The target was a thioesterase from Nevskiaceae.

Target sequence: MSDAVTDSLADPFREARRLARESGDFSVLVATVPYARYLGVQLSLHEGRPRAMLPFRQELVGNPRLPALHGGITAAFMENAAMLHLLYQLETTRVPKSIDFSIDYLLPARTEELYADCEIGRMGSRVAQATIRCWQKSQDRPVAVARAHFLLMTPE

Starting minibinder sequence: MTLRELFEVLEVSLREFFEKLAKMPKDEGLETIRSLKRKYGVDDDEYEILRAFFEVYYNRYNRNR

A model of the two together, with the target as the first chain:
């Protein structure tokens, strides 16, 4: 096996992915995206695919009377989940740059953890599209769905 | 200083470095990465990646009996 092809001494993304694949521990991969780490996003494998989770914290509440999570928190979670999914799935060596993000809020987000699954597609060599479903109790009843595009580094 | 720059200066792979560090007592491993942060001026965001690497390697190594 050639070191020039398979390893970089200093590539934290490659090593973070290796740890995630071999042990199911995504904490290093999450740490490569500072805002995802700050927000508290977690990632794990579910039936061989990445699944994001955001634990509930009181600071995430937007409307205490309902109560409900702030819609901005749900959106931030979904966008960062997509970014992490890209880092894991596409084997990029840099954090993709967010181009746009659009969200449809479907149900109030309850004061519970959030889950998200992402589907990733390429739109040419420079852009990835993500579709994100976010739910709490049931995957079949999402609280929000979103679509995002990310700029990828072009191989040269 | 980024992690890429740090490990280029140290001339050791990330994996090799943390595999060795995980064999130390936890507090000594953490102090080692804090010392590297101070010595080389590692950014706070990059330091959190170092801590995450250490925690994962430490827990994997020390789970074995």
């Amino acid at each position: 096996m050639s070191d020039a092809v398979t390893d970089s001494l200093a590539d934290p993304f490659r090593e973070a992915r290796r740890l995630a694949r071999e042990s199911g521990d995504f904490s290093v991969l999450v740490a490569t995206v500072p805002y995802a780490r700050y927000l508290g996003v977690q990632l794990s494998l579910h039936e061989g695919r990445p699944r994001a989770m955001l634990p509930f914290r009181q600071e995430l509440v937007g409307n205490p009377r309902l109560p409900a999570l702030h819609g901005g928190i749900t959106a931030a979670f979904m966008e960062n989940a997509a970014m992490l999914h890209l880092l894991y799935q596409l084997e990029t060596t840099r954090v993709p740059k967010s181009i746009d993000f659009s969200i449809d809020y479907l149900l109030p987000a309850r004061t519970e953890e959030l889950y998200a699954d992402c589907e990733i597609g390429r739109m040419g060599s420079r852009v990835a599209q993500a579709t994100i479903r976010c739910w709490q109790k049931s995957q079949d009843r999402p609280v929000a769905v979103a679509r995002a595009h990310f700029l990828l580094m072009t191989p040269e | 200083m980024t992690l890429r720059e740090l490990f280029e200066v140290l001339e050791v792979s990330l994996r090799e470095f943390f595999e060795k560090l995980a064999k130390m007592p936890k507090d000594e491993g953490l102090e080692t990465i804090r010392s590297l942060k101070r010595k080389y001026g590692v950014d706070d965001d990059e330091y959190e990646i170092l801590r995450a690497f250490f925690e994962v390697y430490y827990n994997r190594y020390n789970r074995n009996r």

All structures and binding outcomes described here were computed rather than measured.

In the first trial, p.Arg15Trp was predicted to be a large loss for binding. Arg15, in the binder's second helix, had formed a salt bridge with target Glu15 while lying against the like-charged target Arg18. Tryptophan is bulky and cannot form that ion pair, but the variant could not be placed reliably on the target, so the cause remained uncertain.

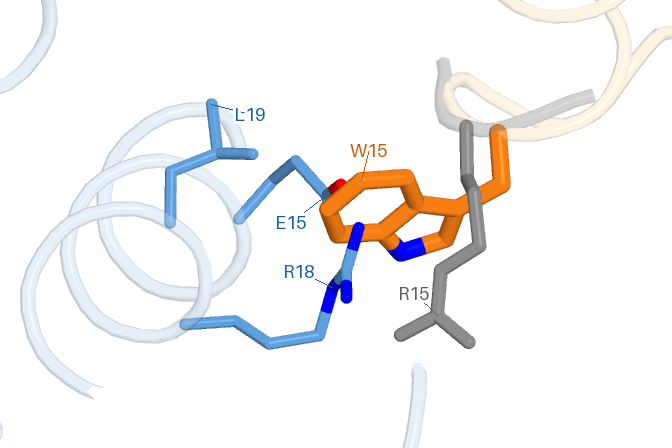
The p.Arg15Trp variant overlaid on the earlier pose, with the old side chain in gray, the new one in orange and target Glu15, Arg18 and Leu19 in blue. Only one of the repeated predictions is pictured each time, with dashes for its possible hydrogen bonds; a bond that most other predictions lack is treated as absent in the text.

The modelled interaction between the target and the p.Leu3Tyr variant suffered severely. Leu3, in the binder's first helix, had only grazed target Pro12, and no dependable binding mode emerged with tyrosine. So slight a contact did not explain the result, although the larger, more polar ring may have fitted poorly.

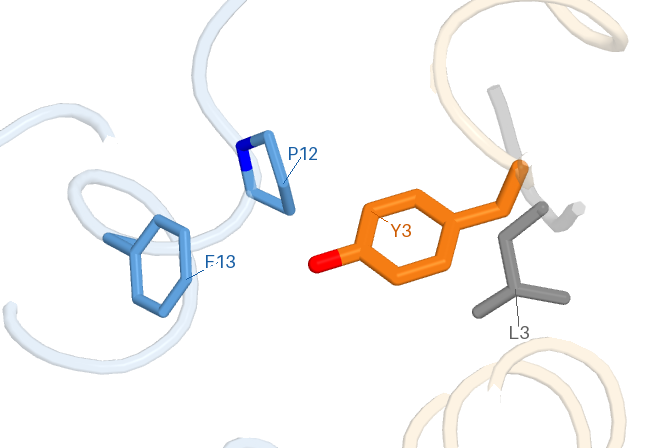
The p.Leu3Tyr mutation beside target Pro12 and Phe13.

If p.Leu14Thr were made, binding would probably be badly compromised. Leu14, in the binder's second helix, had rested against target Ala10 and Pro12. Threonine made hydrogen bonds to the backbone of target Leu9 and Ala10 and touched Pro12 and Glu15. Elsewhere, however, binder Asp45 and Glu48 lost contact with target Arg37, and binder Arg60 lost its salt bridge to target Glu22. The new polar contacts apparently could not replace a larger hydrophobic side chain.

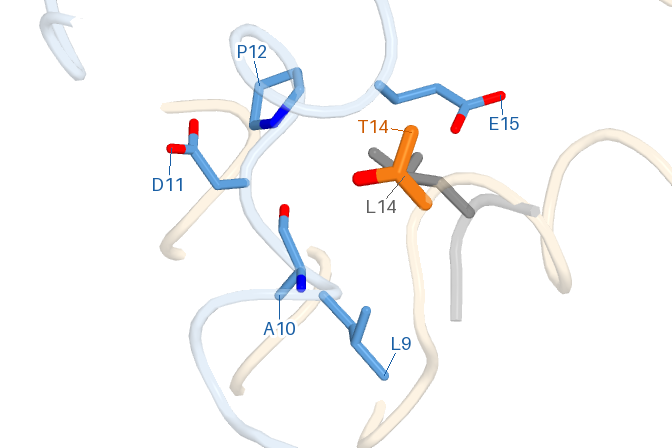
The p.Leu14Thr mutation with target Leu9, Ala10, Asp11, Pro12 and Glu15.

The mutation p.Arg4Glu was a predicted loss for binding. In the binder's first helix, Arg4 had made only glancing contact with target Ala10. Glutamate lay against target Pro12 but brought a negative charge close to target Asp11, and the bridge from binder Arg60 to target Glu22 disappeared. Repulsion between the carboxylates was a plausible cause, and the starting design remained the running best.

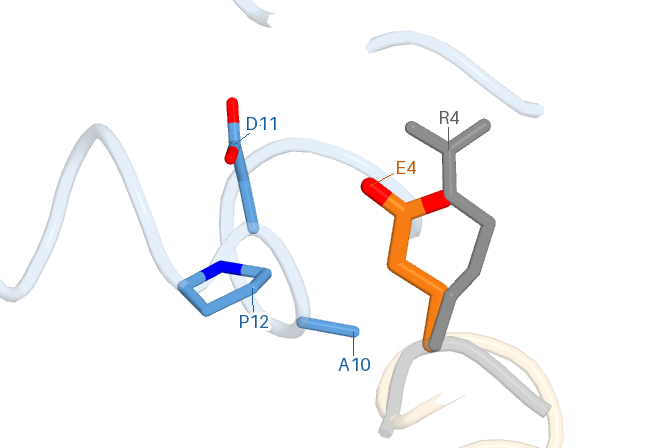
The p.Arg4Glu mutation near target Ala10, Asp11 and Pro12.

With p.Ile49Val, the computed interaction benefited, and the variant became the running best. Valine, in the binder's fourth helix, covered target Ala31 and Thr32 just as isoleucine had. Binder Leu3 now settled against target Pro12, while binder Arg60 gave up its bridge to target Glu22. A side chain shorter by one carbon may have let the binder seat more comfortably, and that bridge appeared dispensable.

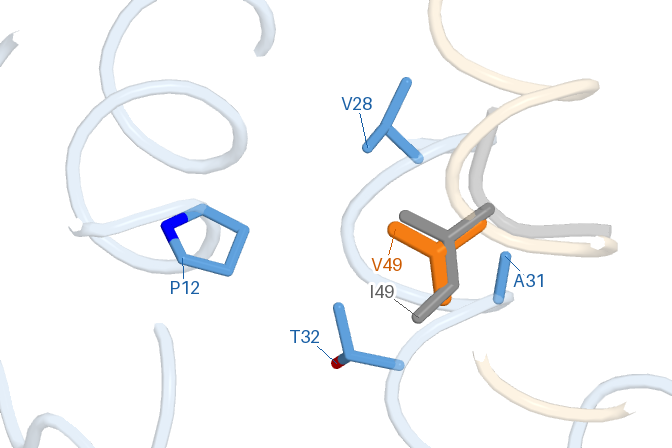
The p.Ile49Val mutation with target Pro12, Val28, Ala31 and Thr32.

Introducing p.Val56Tyr was expected to leave binding essentially untouched, and it was not retained. Val56, in the binder's fourth helix, had contacted target Leu19, Asp25 and Val28. Tyrosine kept these partners and added a hydrogen bond to target Ser23, but the salt bridge between binder Arg15 and target Glu15 was lost. The position accommodated a ring, with gain and loss perhaps cancelling.

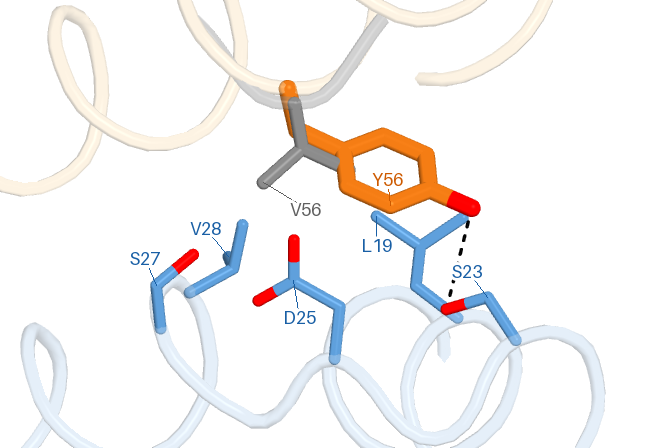
The p.Val56Tyr mutation among target Leu19, Ser23, Asp25, Ser27 and Val28.

The mutation p.Tyr57Phe was a heavy loss for predicted binding. Tyr57, also in the binder's fourth helix, had hydrogen-bonded to target Glu15 and Arg18 while leaning on Leu19. Phenylalanine lacks only the hydroxyl, yet it gave no trustworthy model of the complex, suggesting that those hydrogen bonds helped to fix the binder in place.

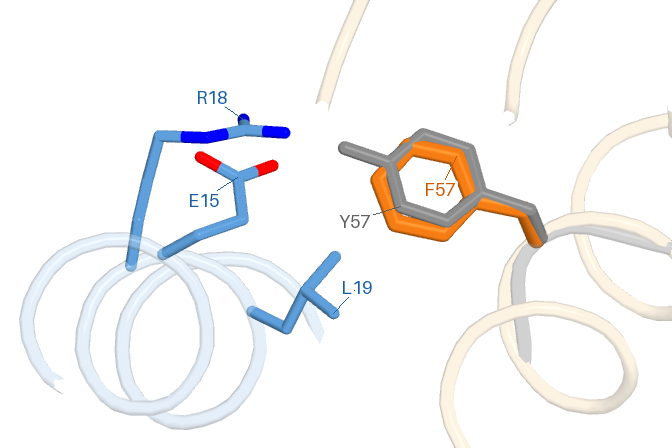
The p.Tyr57Phe variant overlaid on the earlier pose, with target Glu15, Arg18 and Leu19.

The predicted interaction of the p.Ala52Gly variant with the target suffered greatly. The methyl group of binder Ala52 had sat against target Val28, and without it the binder's placement became uncertain. Glycine both removes this nonpolar contact and tends to destabilize helices, so poorer packing or a looser fourth helix could have been responsible.

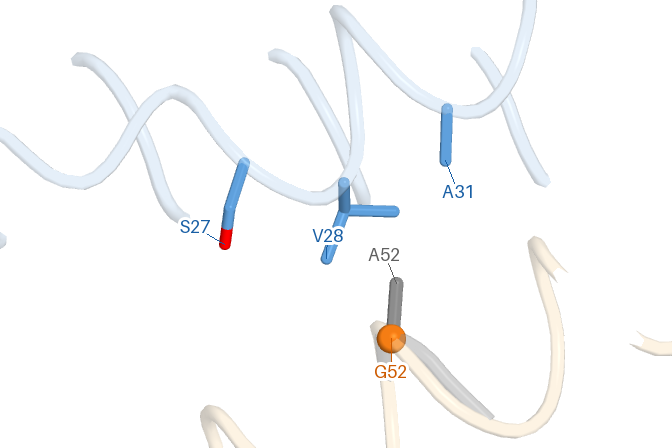
The p.Ala52Gly variant overlaid on the earlier pose, with target Ser27, Val28 and Ala31.

Were p.Glu48Tyr made, binding would probably be unchanged, and the running best stayed as it was. Glutamate and tyrosine both lay against target Arg37 from the binder's fourth helix. This implied that the position supplied a surface for the arginine and did not require a negative charge.

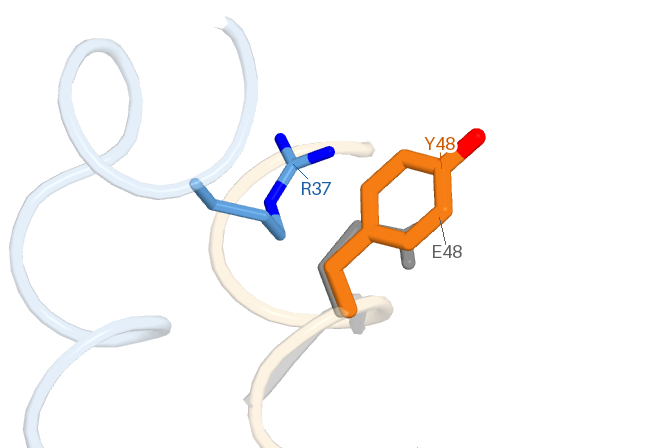
The p.Glu48Tyr mutation next to target Arg37.

The mutation p.Phe53His was computed to be a major loss for binding. Phe53 had extended from the binder's fourth helix into a patch formed by target Pro12, Glu15, Ala16, Leu19 and Val28. Histidine yielded no reliable arrangement of the two proteins, presumably because its smaller, polar ring was poorly suited to this largely hydrophobic surface.

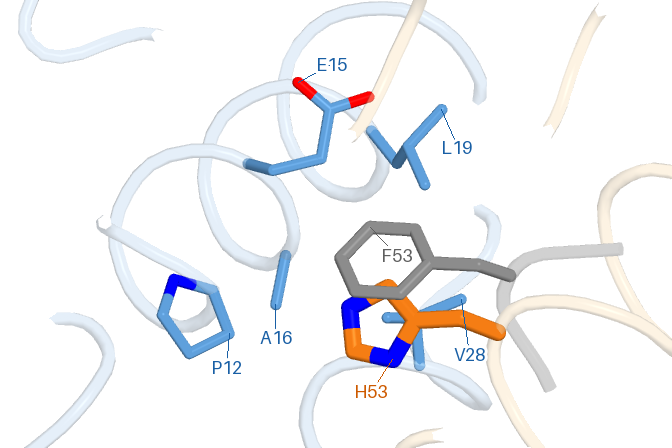
The p.Phe53His mutation with target Pro12, Glu15, Ala16, Leu19 and Val28.

The modelled interaction benefited from p.Glu8Arg, which joined p.Ile49Val in the running best. Glu8, in the binder's first helix, had scarcely reached target Ala10, whereas arginine formed a salt bridge with target Asp7. A long, positive side chain seemed to complement this acidic stretch of the target, consistent with the earlier cost of the opposite charge reversal at binder position 4.

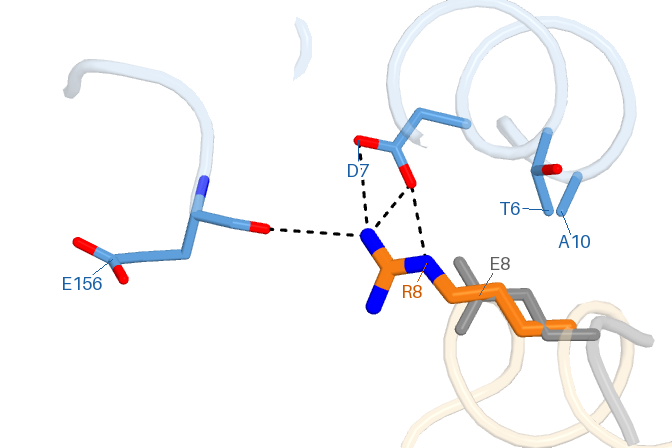
The p.Glu8Arg mutation near target Thr6, Asp7, Ala10 and Glu156.

Making p.Phe7Gly was expected to compromise binding severely. Binder Phe7 had only brushed target Ala10, and glycine made no lasting contact. The salt bridges from binder Arg4 and Arg8 to target Asp11 and Asp7 vanished, as did a backbone hydrogen bond between binder Leu14 and target Leu9, although binder Arg60 regained target Glu22. Phenylalanine therefore probably supported the first helix and held its neighbours in position.

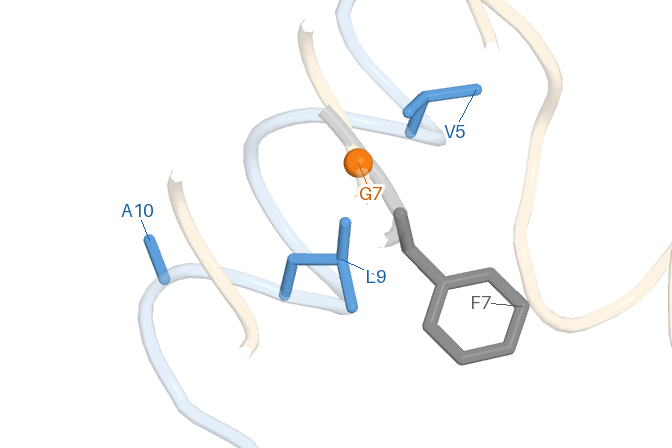
The p.Phe7Gly mutation with target Val5, Leu9 and Ala10.

The mutation p.Tyr57Ile was a large predicted loss for binding. Isoleucine could not reproduce the tyrosine's hydrogen bonds to target Glu15 and Arg18, and it also removed the ring that had rested on target Leu19. As with phenylalanine, no convincing complex was obtained, so hydrophobicity alone appeared insufficient here.

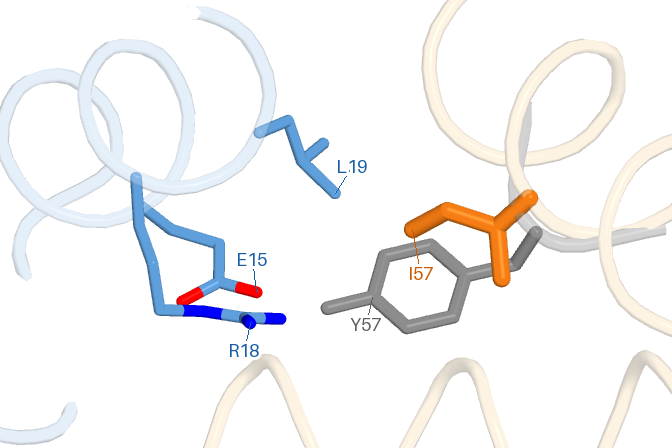
The p.Tyr57Ile variant overlaid on the earlier pose, with target Glu15, Arg18 and Leu19.

When p.Phe53His was tried again, now in the binder carrying Arg8, the computed interaction suffered sharply. Phenylalanine had contacted target Pro12, Glu15, Leu19 and Val28, and histidine once more left the binding mode unresolved. The added salt bridge on the first helix evidently could not compensate for disturbing this patch.

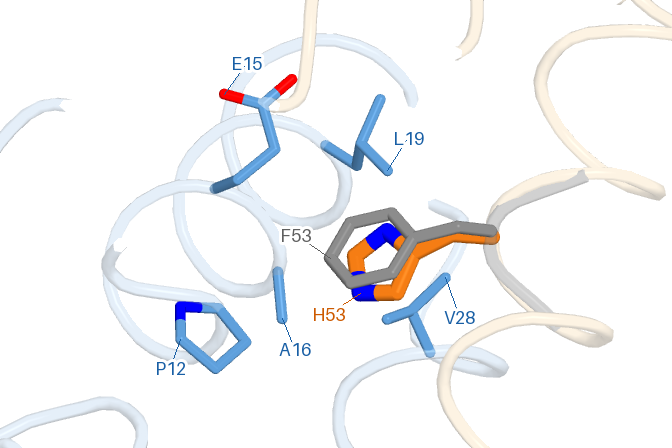
The p.Phe53His variant overlaid on the earlier pose, with target Pro12, Glu15, Ala16, Leu19 and Val28.

If p.Asp27Glu were made, binding would probably be unaffected. Neither residue at this site in the binder's third helix made persistent contact with the target. The mutation lengthened the side chain without altering its charge, and it was not carried forward.

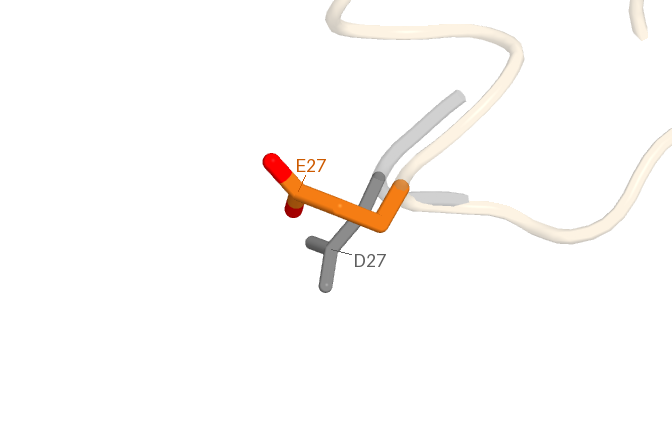
The p.Asp27Glu mutation, with no target residue close enough to be drawn.

The mutation p.Asp43Glu was predicted to be binding-neutral and was also set aside. This binder loop position did not steadily engage the target with either acid, so the extra methylene group presumably had little to act on.

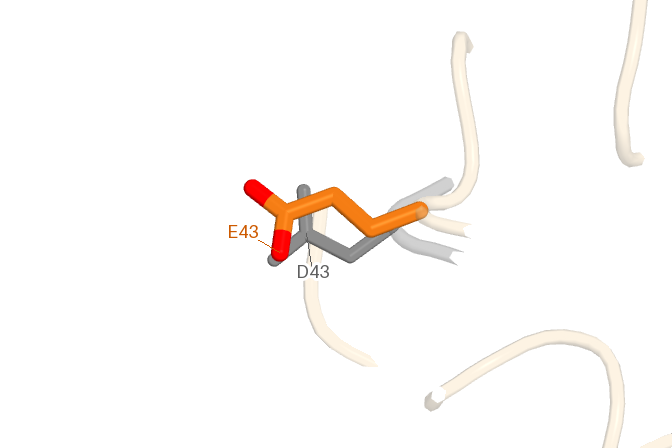
The p.Asp43Glu mutation, with no target residue within drawing range.

The predicted interaction between the target and the p.Leu14Ile variant benefited, making this the running best. Binder Leu14 had shared a backbone hydrogen bond with target Leu9 and lain against target Ala10, Asp11 and Pro12. Isoleucine preserved all of these and also reached target Glu15. Threonine, similarly branched, had reached Glu15 in the starting design but fared much worse, suggesting that this shape helped only in a larger, fully hydrophobic side chain.

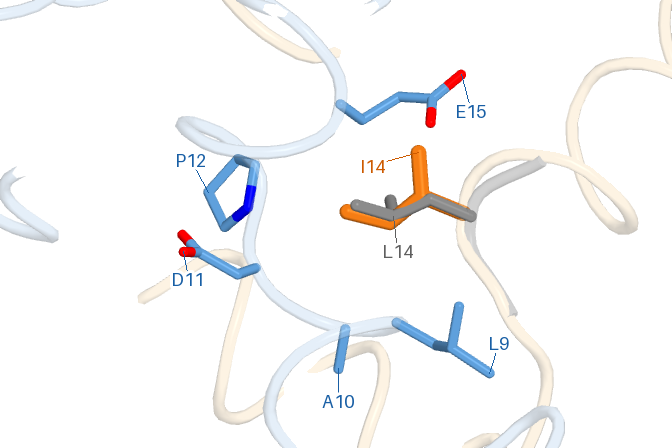
The p.Leu14Ile mutation with target Leu9, Ala10, Asp11, Pro12 and Glu15.

Introducing p.Lys23Pro was expected to leave binding much as it was, and it was not kept. Neither lysine nor proline at this position in the binder's second helix had a stable partner on the target. Proline often distorts helices, but any such effect apparently did not extend to the interface.

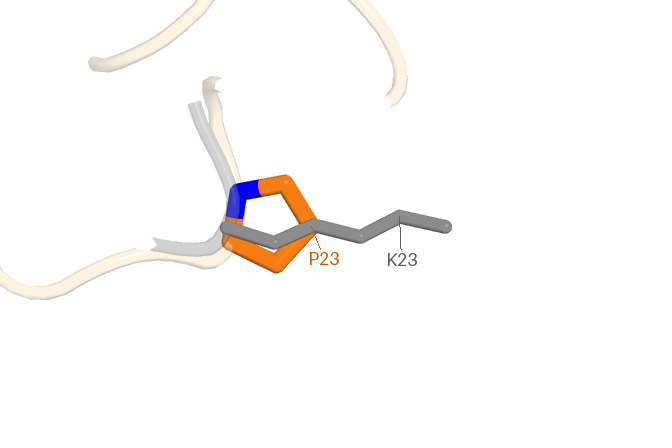
The p.Lys23Pro mutation, with no target residue near enough to be shown.

The best design overall combined p.Glu8Arg, p.Leu14Ile and p.Ile49Val. Its interface was modelled with confidence, and it was predicted to bind far better than the starting design.

Final sequence: MTLRELFRVLEVSIREFFEKLAKMPKDEGLETIRSLKRKYGVDDDEYEVLRAFFEVYYNRYNRNR

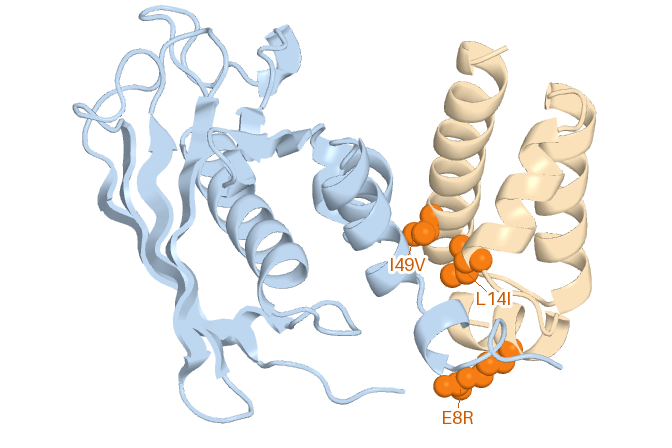
The whole final complex, with the target in pale blue, the binder in pale orange and the side chains that differ from the start as orange spheres.

Taken together, the predictions favored a binder whose fourth helix laid nonpolar side chains against the target: Phe53 on the patch around target Pro12, Leu19 and Val28, Ala52 on target Val28, and valine in preference to isoleucine at position 49, over target Ala31 and Thr32. Binder position 57 called for tyrosine, whose hydroxyl could bond to target Glu15 and Arg18, while positions 48 and 56 accepted tyrosine without benefit. Along the target stretch from Asp7 to Pro12, the models favored a hydrophobic isoleucine at binder position 14 and arginines at positions 4 and 8, facing target Asp11 and Asp7 respectively.

Mutations away from the interface brought no predicted gain. The binder changes that the predictions argued against were polar residues at positions 14 and 53, loss of the hydroxyl at position 57, a negative charge at position 4, bulky aromatic rings at positions 3 and 15, and glycine at helical positions 7 and 52.